# Designing a minibinder for a YlxM family DNA-binding protein

The target is a YlxM family DNA-binding protein from Marinicrinis.

Target sequence: MDALDKVTRINMLIDVYAPLLTDKQRAVLLYYYQDNYSLGEISDLVKTSRQAVFEHIKRAEQSLEDVEDKLGLLRKDESRRDTLQAMEHLLQDKHPETMALLAPYFRKLEQS

Starting binder: SRFSEYRYRFYLYQYRRVERQIEQLRERLREAESSPDGGSEKGQERIAEIRERMAMLERAKAQLEEVLEELEREMEEERQ

Backbone model:
């Protein structure tokens, strides 16, 4: 996690926290990180300066990091996946018929 | 670790996203380079911006490849 490039990390934070962003923050981040528009292209789309776009992106990035620092949902999501895999592996190894009955619940927990 | 399958799927998703983004930028680069305006100052500035963004994504792709290779080794060890 700590060694990942910033582009990958910010996209993971967007995946988790996009509903908490204002419409403006979300639009600028999606233009930059998911649509891969340049600052110049975004400034034309939103009718402002390149510097203003840059500042909006930086504020939105910091907002994502601040929320993750406080809530840790991305970190907790990774921990939950690790725990589910350990439980699934143990049950499949020792109690495969019980694992088969529980499989739908494991899939639901993985998706949440 | 024996927990690598769920982590592998997670990072594979990130990797495929980056791959798609790089391919999209390659297409934009080809279009920009073949444009009649590609030789202009503004056209060359756009080409440089696309290349810079591609370089950023190639770096992210390389790190994700390293993560995926390590997880593949862990899964292979678990089978033995």
């Amino acid at each position: 996690m700590d060694a990942l490039d910033k582009v990958t990390r910010i996209n993971m934070l967007i995946d988790v926290y996009a509903p908490l962003l204002t419409d403006k923050q979300r639009a600028v981040l999606l233009y930059y990180y998911q649509d891969n528009y340049s600052l110049g292209e975004i400034s034309d789309l939103v009718k402002t300066s390149r510097q203003a776009v840059f500042e909006h992106i930086k504020r939105a990035e910091q907002s994502l990091e601040d929320v993750e620092d406080k809530l840790g949902l991305l970190r907790k999501d990774e921990s939950r996946r690790d725990t589910l895999q350990a439980m699934e592996h143990l049950l499949q190894d020792k109690h495969p018929e019980t694992m088969a009955l529980l499989a739908p619940y494991f899939r639901k927990l993985e998706q949440s | 670790s024996r927990f690598s399958e769920y982590r592998y799927r997670f990072y594979l998703y990130q990797y495929r996203r980056v791959e798609r983004q790089i391919e999209q930028l390659r297409e934009r680069l080809r279009e920009a380079e073949s444009s009649p305006d590609g030789g202009s100052e503004k056209g060359q500035e756009r080409i440089a911006e696309i290349r810079e963004r591609m370089a950023m994504l190639e770096r992210a792709k390389a790190q994700l490849e390293e993560v995926l290779e390590e997880l593949e080794r862990e899964m292979e060890e678990e089978r033995q």

Nothing here has been tested in the lab, so every structure and every change in binding is a model's prediction.

## Step 1: Q21N/R28Y/A60N

Problem: The parent sequence, meaning the best binder so far, is initially the starting design. How does it respond to Q21N/R28Y in helix 1 and A60N in helix 2?

Solution: Computed binding goes down sharply, and the variant cannot be placed reliably. In the parent, Q21 hydrogen-bonds to the target backbone at Y33 and Q34, R28 does so at D35 and N36, and A60 rests against target D5. A shorter amide may fall short, while tyrosine or the enlarged residue 60 may fit poorly. The three effects cannot be separated.

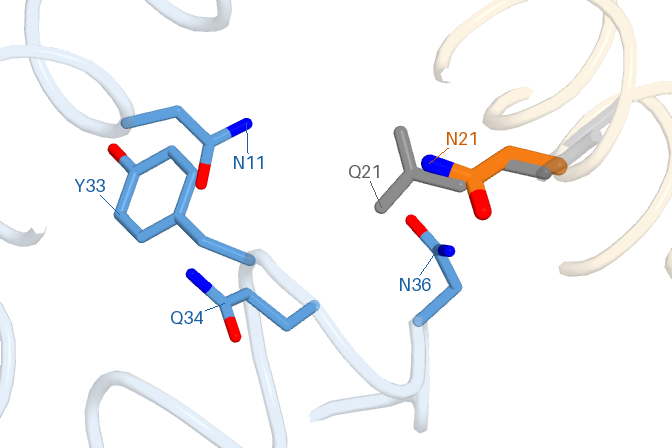
Q21N near target N11, Y33, Q34 and N36, with the variant laid onto the parent's pose, the old side chain gray, the new one orange and target residues blue. Only one of the repeated predictions is pictured each time, with dashes for its possible hydrogen bonds; the description keeps to bonds found in a majority of the models.

## Step 2: R53Q

Problem: What happens when R53, in the binder's helix 2, becomes glutamine?

Solution: The mutation is predicted to weaken binding greatly. R53 lies against target Y32 and N36, hydrogen-bonding to both, at the backbone in the case of Y32. The variant has no dependable pose, suggesting that this parent relies on arginine's reach or hydrogen bonds.

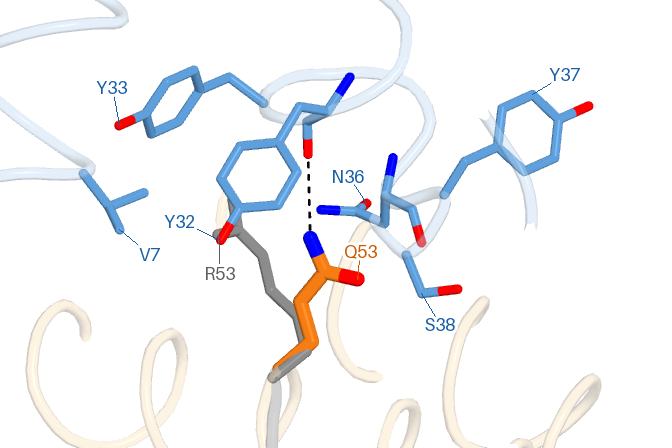
R53Q with target V7, Y32, Y33, N36, Y37 and S38.

## Step 3: S4N/E45Q/Q63F

Problem: What follows from S4N in the binder's N-terminal loop and E45Q/Q63F in helix 2?

Solution: The predicted effect is strongly negative, with no trustworthy pose. S4 only grazes target Q85, but E45 forms a salt bridge with target R50, and Q63 hydrogen-bonds to the target backbone at A3 and D5. Removing the charge at 45 or the amide at 63 could be responsible.

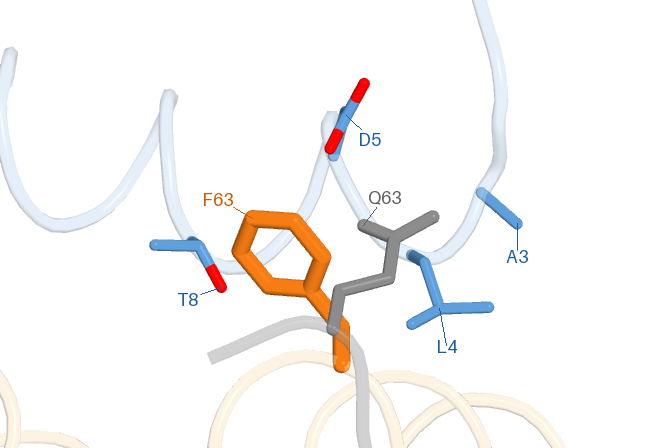
Q63F with target A3, L4, D5 and T8.

## Step 4: R46D/R53Q

Problem: How does the binder fare with R46D and R53Q together in helix 2?

Solution: It is predicted to bind far more weakly, and its placement is uncertain. R46D would turn a salt bridge with target E41 into a meeting of two acids. However, R53Q alone already causes a large predicted loss, so the cost of the charge reversal is unknown.

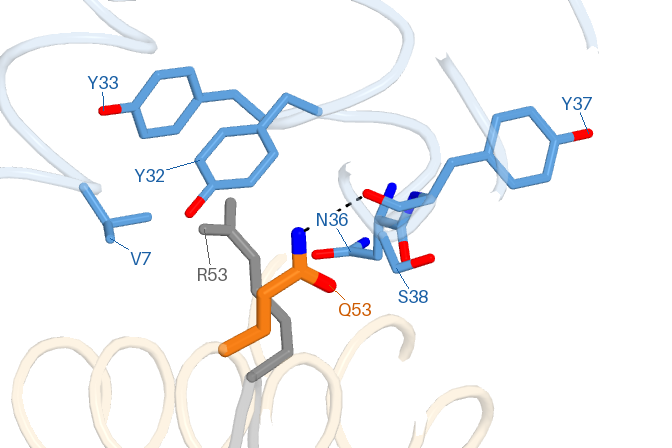
R53Q with target V7, Y32, Y33, N36, Y37 and S38.

## Step 5: Y6R/R53S

Problem: What does Y6R in helix 1 do alongside R53S in helix 2?

Solution: Computed binding goes down steeply, and no convincing complex emerges. The parent's Y6 ring lies against target R81, Q85 and E110. Arginine gives up that ring and may repel R81, while serine is probably too short to replace R53. Either could account for the drop.

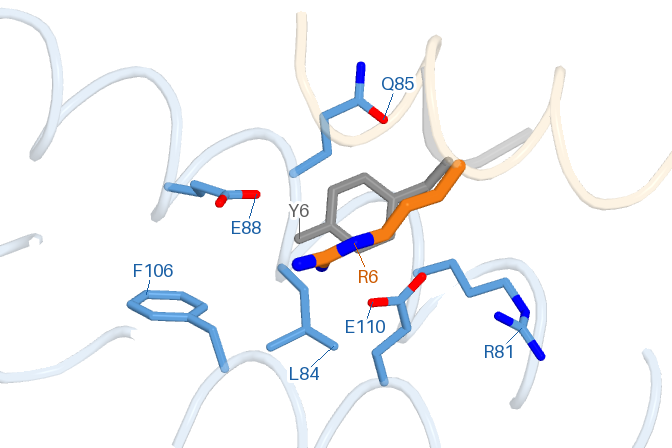
Y6R near target R81, L84, Q85, E88, F106 and E110, with the variant laid onto the parent's pose.

## Step 6: F10K

Problem: What happens when F10, in the binder's helix 1, becomes lysine?

Solution: F10K is predicted to strengthen binding and is carried into the new parent sequence. Lysine keeps phenylalanine's contact with target M12 and adds a salt bridge to target E78. Its hydrocarbon stem and charged tip seem to suit a spot where nonpolar and acidic surfaces meet. Binder Y6 also gains hydrogen bonds to target D77 and R81, although binder E45 loses its salt bridge.

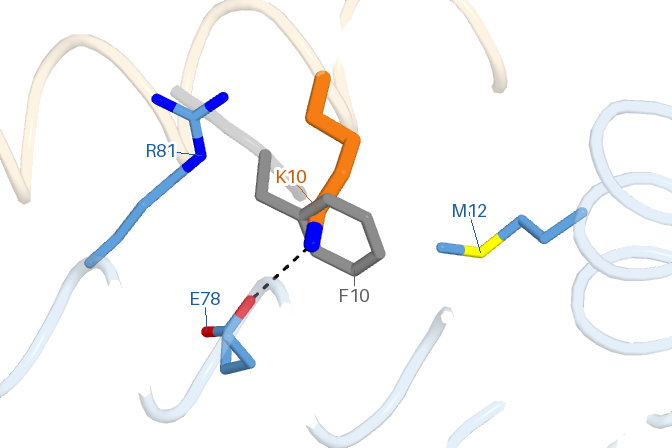
F10K with target M12, E78 and R81.

## Step 7: Q63F

Problem: What does Q63F, in helix 2, do by itself?

Solution: The predicted effect is large and negative. Phenylalanine still touches target L4 and D5 but cannot make glutamine's hydrogen bonds to the target backbone at A3 and D5. Binder A60 also loses contact with D5. Exposed backbone here appears to need a polar partner, which may help explain step 3.

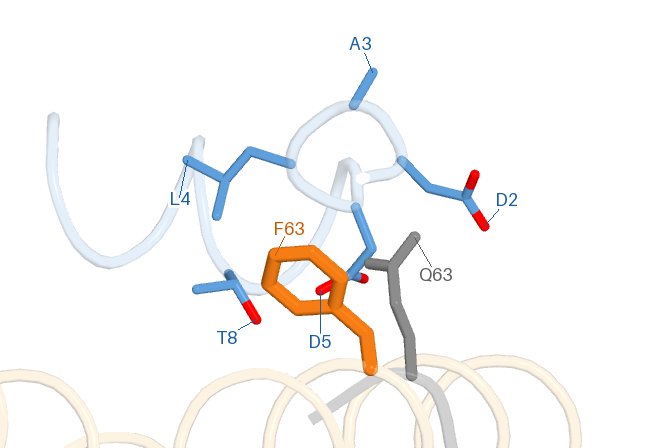
Q63F with target D2, A3, L4, D5 and T8.

## Step 8: R7E

Problem: How does the binder respond to the charge reversal R7E in helix 1?

Solution: Computed binding is essentially unchanged, and the parent stays. R7's salt bridge with target E78 disappears, and the glutamate sits near target D82, another acid. Both changes look unfavorable, so the contacts do not explain the result.

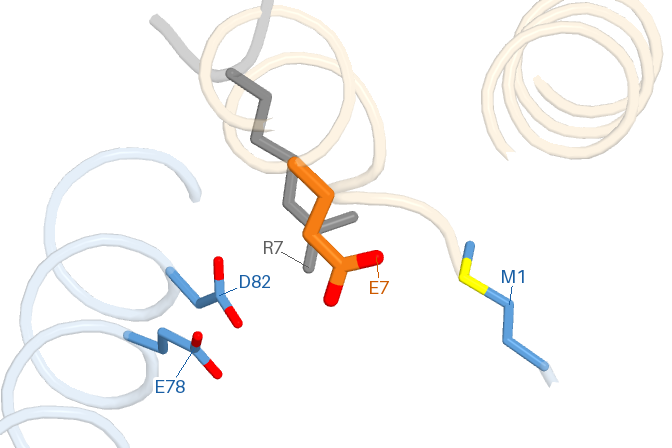
R7E with target M1, E78 and D82.

## Step 9: S1H/K10F/R53F

Problem: What comes of S1H at the binder's N-terminus, K10F in helix 1 and R53F in helix 2?

Solution: The variant is predicted to bind more weakly. H1 loses serine's faint contact with target Q85. F10 still meets target M12 but gives up the E78 salt bridge. F53 lies against target Y32, N36 and Y37 without arginine's hydrogen bonds. Undoing step 6 could explain the decline, so R53F cannot be judged separately.

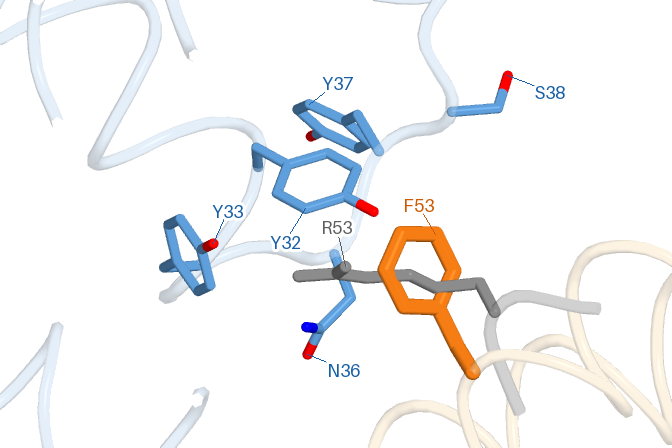
R53F with target Y32, Y33, N36, Y37 and S38.

## Step 10: S1N/R28K

Problem: What is the effect of S1N at the N-terminus with R28K in helix 1?

Solution: The predicted effect is about neutral, and neither mutation is kept. N1 makes fuller contact with target Q85. K28 keeps the hydrogen bond to the target backbone at N36 and adds a salt bridge with E41, but loses arginine's contacts with D35 and Y37. Gains and losses may simply cancel.

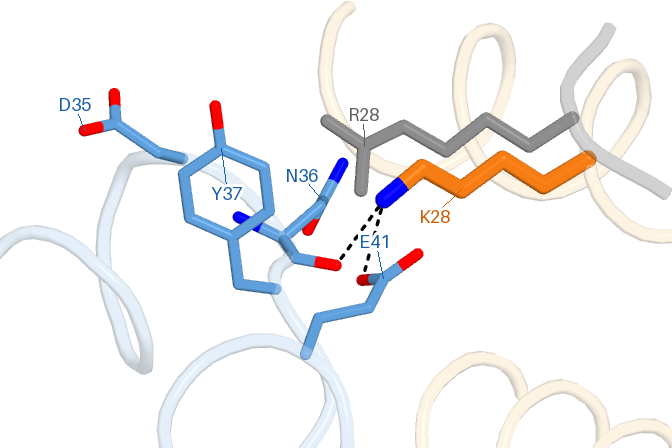
R28K with target D35, N36, Y37 and E41.

## Step 11: K10Y/Y11V

Problem: How do the neighboring helix 1 mutations K10Y/Y11V affect the binder?

Solution: They are predicted to weaken binding substantially. Y10 retains contact with target M12 but loses the salt bridge to E78. Binder Y11 covers target L4 and M12, whereas the smaller valine only brushes M1. Lost charge pairing and lost nonpolar contact may both contribute.

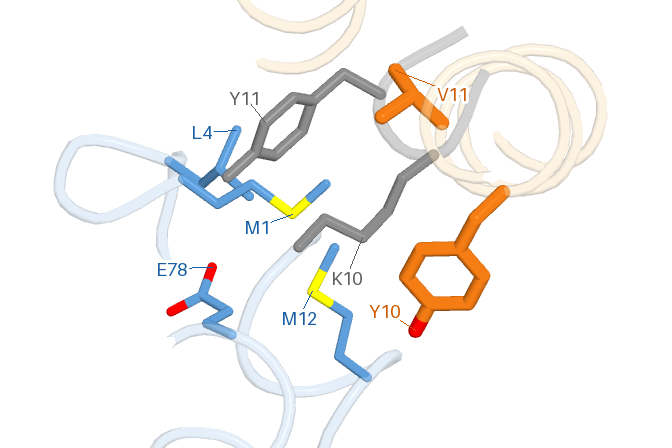
K10Y/Y11V with target M1, L4, M12 and E78.

## Step 12: S4N/R53Q

Problem: What happens when S4N in the N-terminal loop joins R53Q in helix 2?

Solution: Computed binding goes up, and both mutations enter the parent sequence. Residue 4 has no lasting target contact before or after. Q53 trades arginine's contacts for hydrogen bonds to the target backbone at N36 and Y37. Binder Q21 gains a hydrogen bond to target N36, and binder M56 now meets target V7.

R53Q is strongly unfavorable in step 2, but this binder also carries K10 and N4. Perhaps K10 steadies the complex enough for glutamine to find new partners, though neither new mutation can be credited alone.

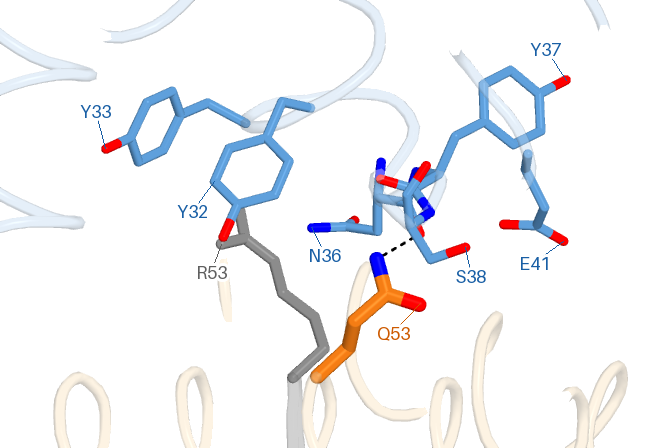
R53Q with target Y32, Y33, N36, Y37, S38 and E41.

## Step 13: R7E

Problem: What does R7E, in helix 1, do in the current parent sequence?

Solution: Here the predicted effect is negative. R7 only skims target M1, and E7 has no persistent partner, so direct contacts explain little. Nearby, binder R2, F3 and Y6 lose contacts with target Q85, E78 and D77, respectively. The acid may unsettle this end of the binder, at a cost that depends on the parent, given step 8.

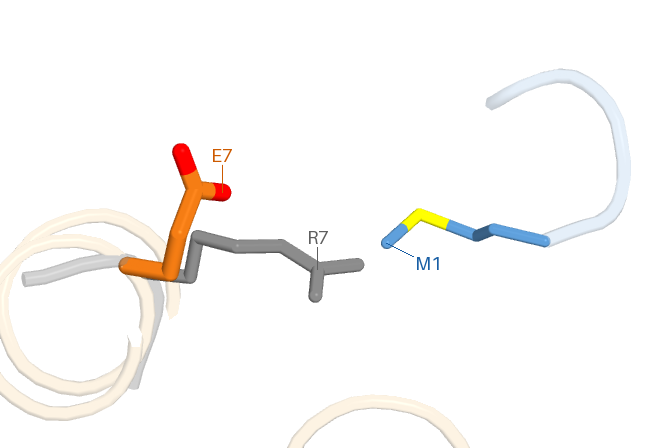
R7E with target M1.

## Step 14: R2Y/E5P/R28K

Problem: How does the binder fare with R2Y in the N-terminal loop and E5P/R28K in helix 1?

Solution: It is predicted to bind more tightly and becomes the parent sequence. Y2 settles against target H89, giving up arginine's salt bridge with E110 but escaping the like charge of target R107. P5 lightly touches target Q85 and E88, where glutamate had no regular partner, and may stiffen the start of the helix. K28 again contacts target N36 and E41. Binder N4 now hydrogen-bonds to target R81 and D82, while binder F3 loses contacts there.

Since R28K brings no gain alongside S1N in step 10, the rearranged N-terminus is a plausible, unproven source of the improvement.

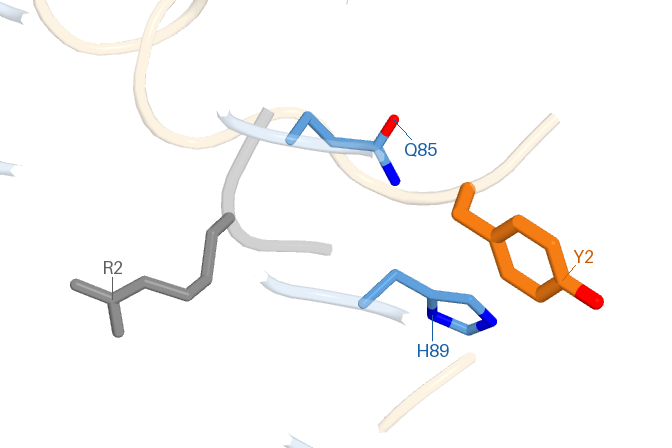
R2Y near target Q85 and H89, with the old binder laid onto the new pose.

## Step 15: Y2H/M56V/L64M

Problem: What follows from Y2H in the N-terminal loop and M56V/L64M in helix 2?

Solution: Computed binding goes down heavily, leaving no reliable pose. In the parent, Y2 meets target H89, M56 spans target V7 and Y32, and L64 is at the fringe of target L4 and T8. Short, branched valine may be unable to bridge methionine's two partners, but the other mutations could also matter.

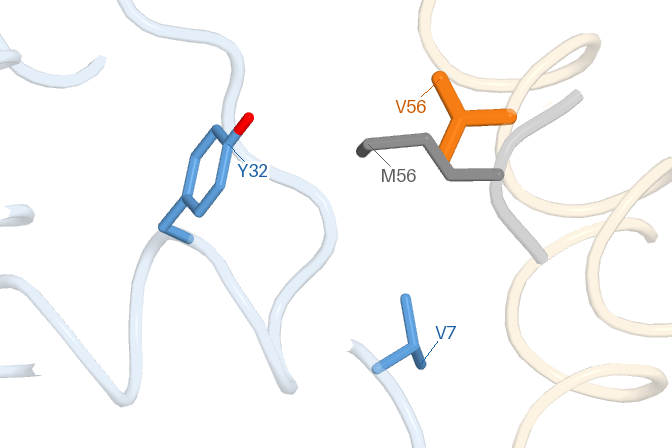
M56V with target V7 and Y32.

## Step 16: Y6D/Y11W/E45R

Problem: What is the effect of Y6D/Y11W in helix 1 with E45R in helix 2?

Solution: The combination is predicted to weaken binding. D6 forms a salt bridge with target R81, but sits near the acidic E110 and loses tyrosine's contacts with L84, Q85 and E88. W11 touches target L4 and M12 but lacks tyrosine's hydrogen bond to E78. R45 faces target R50, replacing attraction with repulsion. The new salt bridge apparently cannot offset these combined losses.

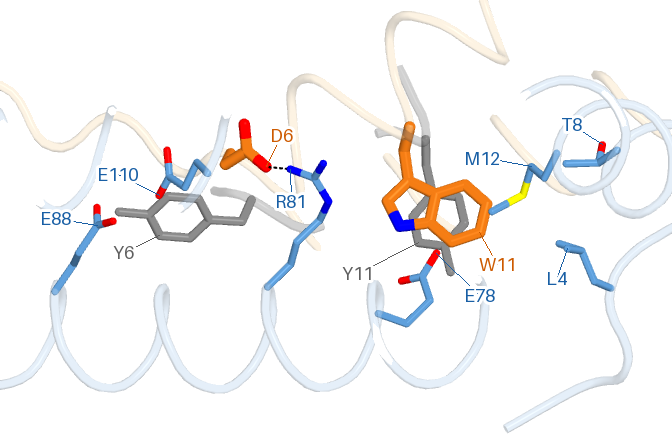
Y6D/Y11W with target L4, T8, M12, E78, R81, E88 and E110.

## The resulting design

The best design is that of step 14, carrying R2Y/S4N/E5P/F10K/R28K/R53Q. It has a confidently modelled interface and is predicted to bind far more tightly than the starting binder.

Final binder: SYFNPYRYRKYLYQYRRVERQIEQLREKLREAESSPDGGSEKGQERIAEIREQMAMLERAKAQLEEVLEELEREMEEERQ

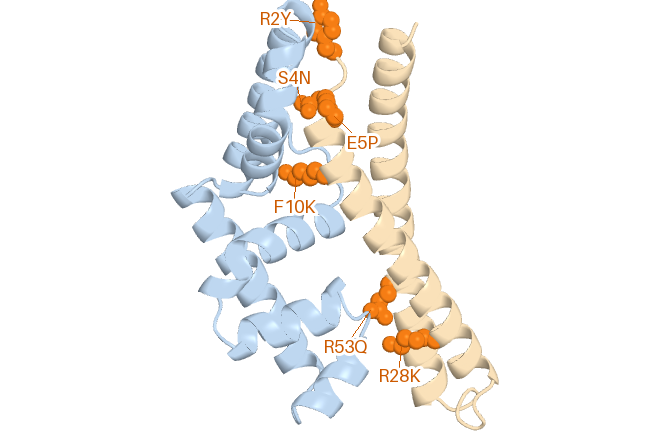
The final complex, with the target pale blue, the binder pale orange and side chains that differ from the start as orange spheres.

## What this target wants from a binder

The predictions most directly favor lysine at binder position 10, ultimately paired with target D77 and E78, and a hydrogen-bonding side chain such as glutamine at 63, facing the target backbone at A3 and D5.

With less certainty, since the evidence comes from combined mutations, they favor tyrosines at binder positions 6 and 11 and methionine at 56 for broad packing. Binder Q21, K28 and Q53 supply hydrogen bonds around target N36, although glutamine at 53 is favorable only alongside K10 and N4. The modelled charges are complementary, with binder R7, R9, R17 and R46 facing target acids, and binder E45 and E49 facing target R50.

The predictions argue against phenylalanine at 63 and, more tentatively, against shrinking the packing residues or placing like charges together. They also caution against assuming that a mutation behaves the same way in every parent sequence.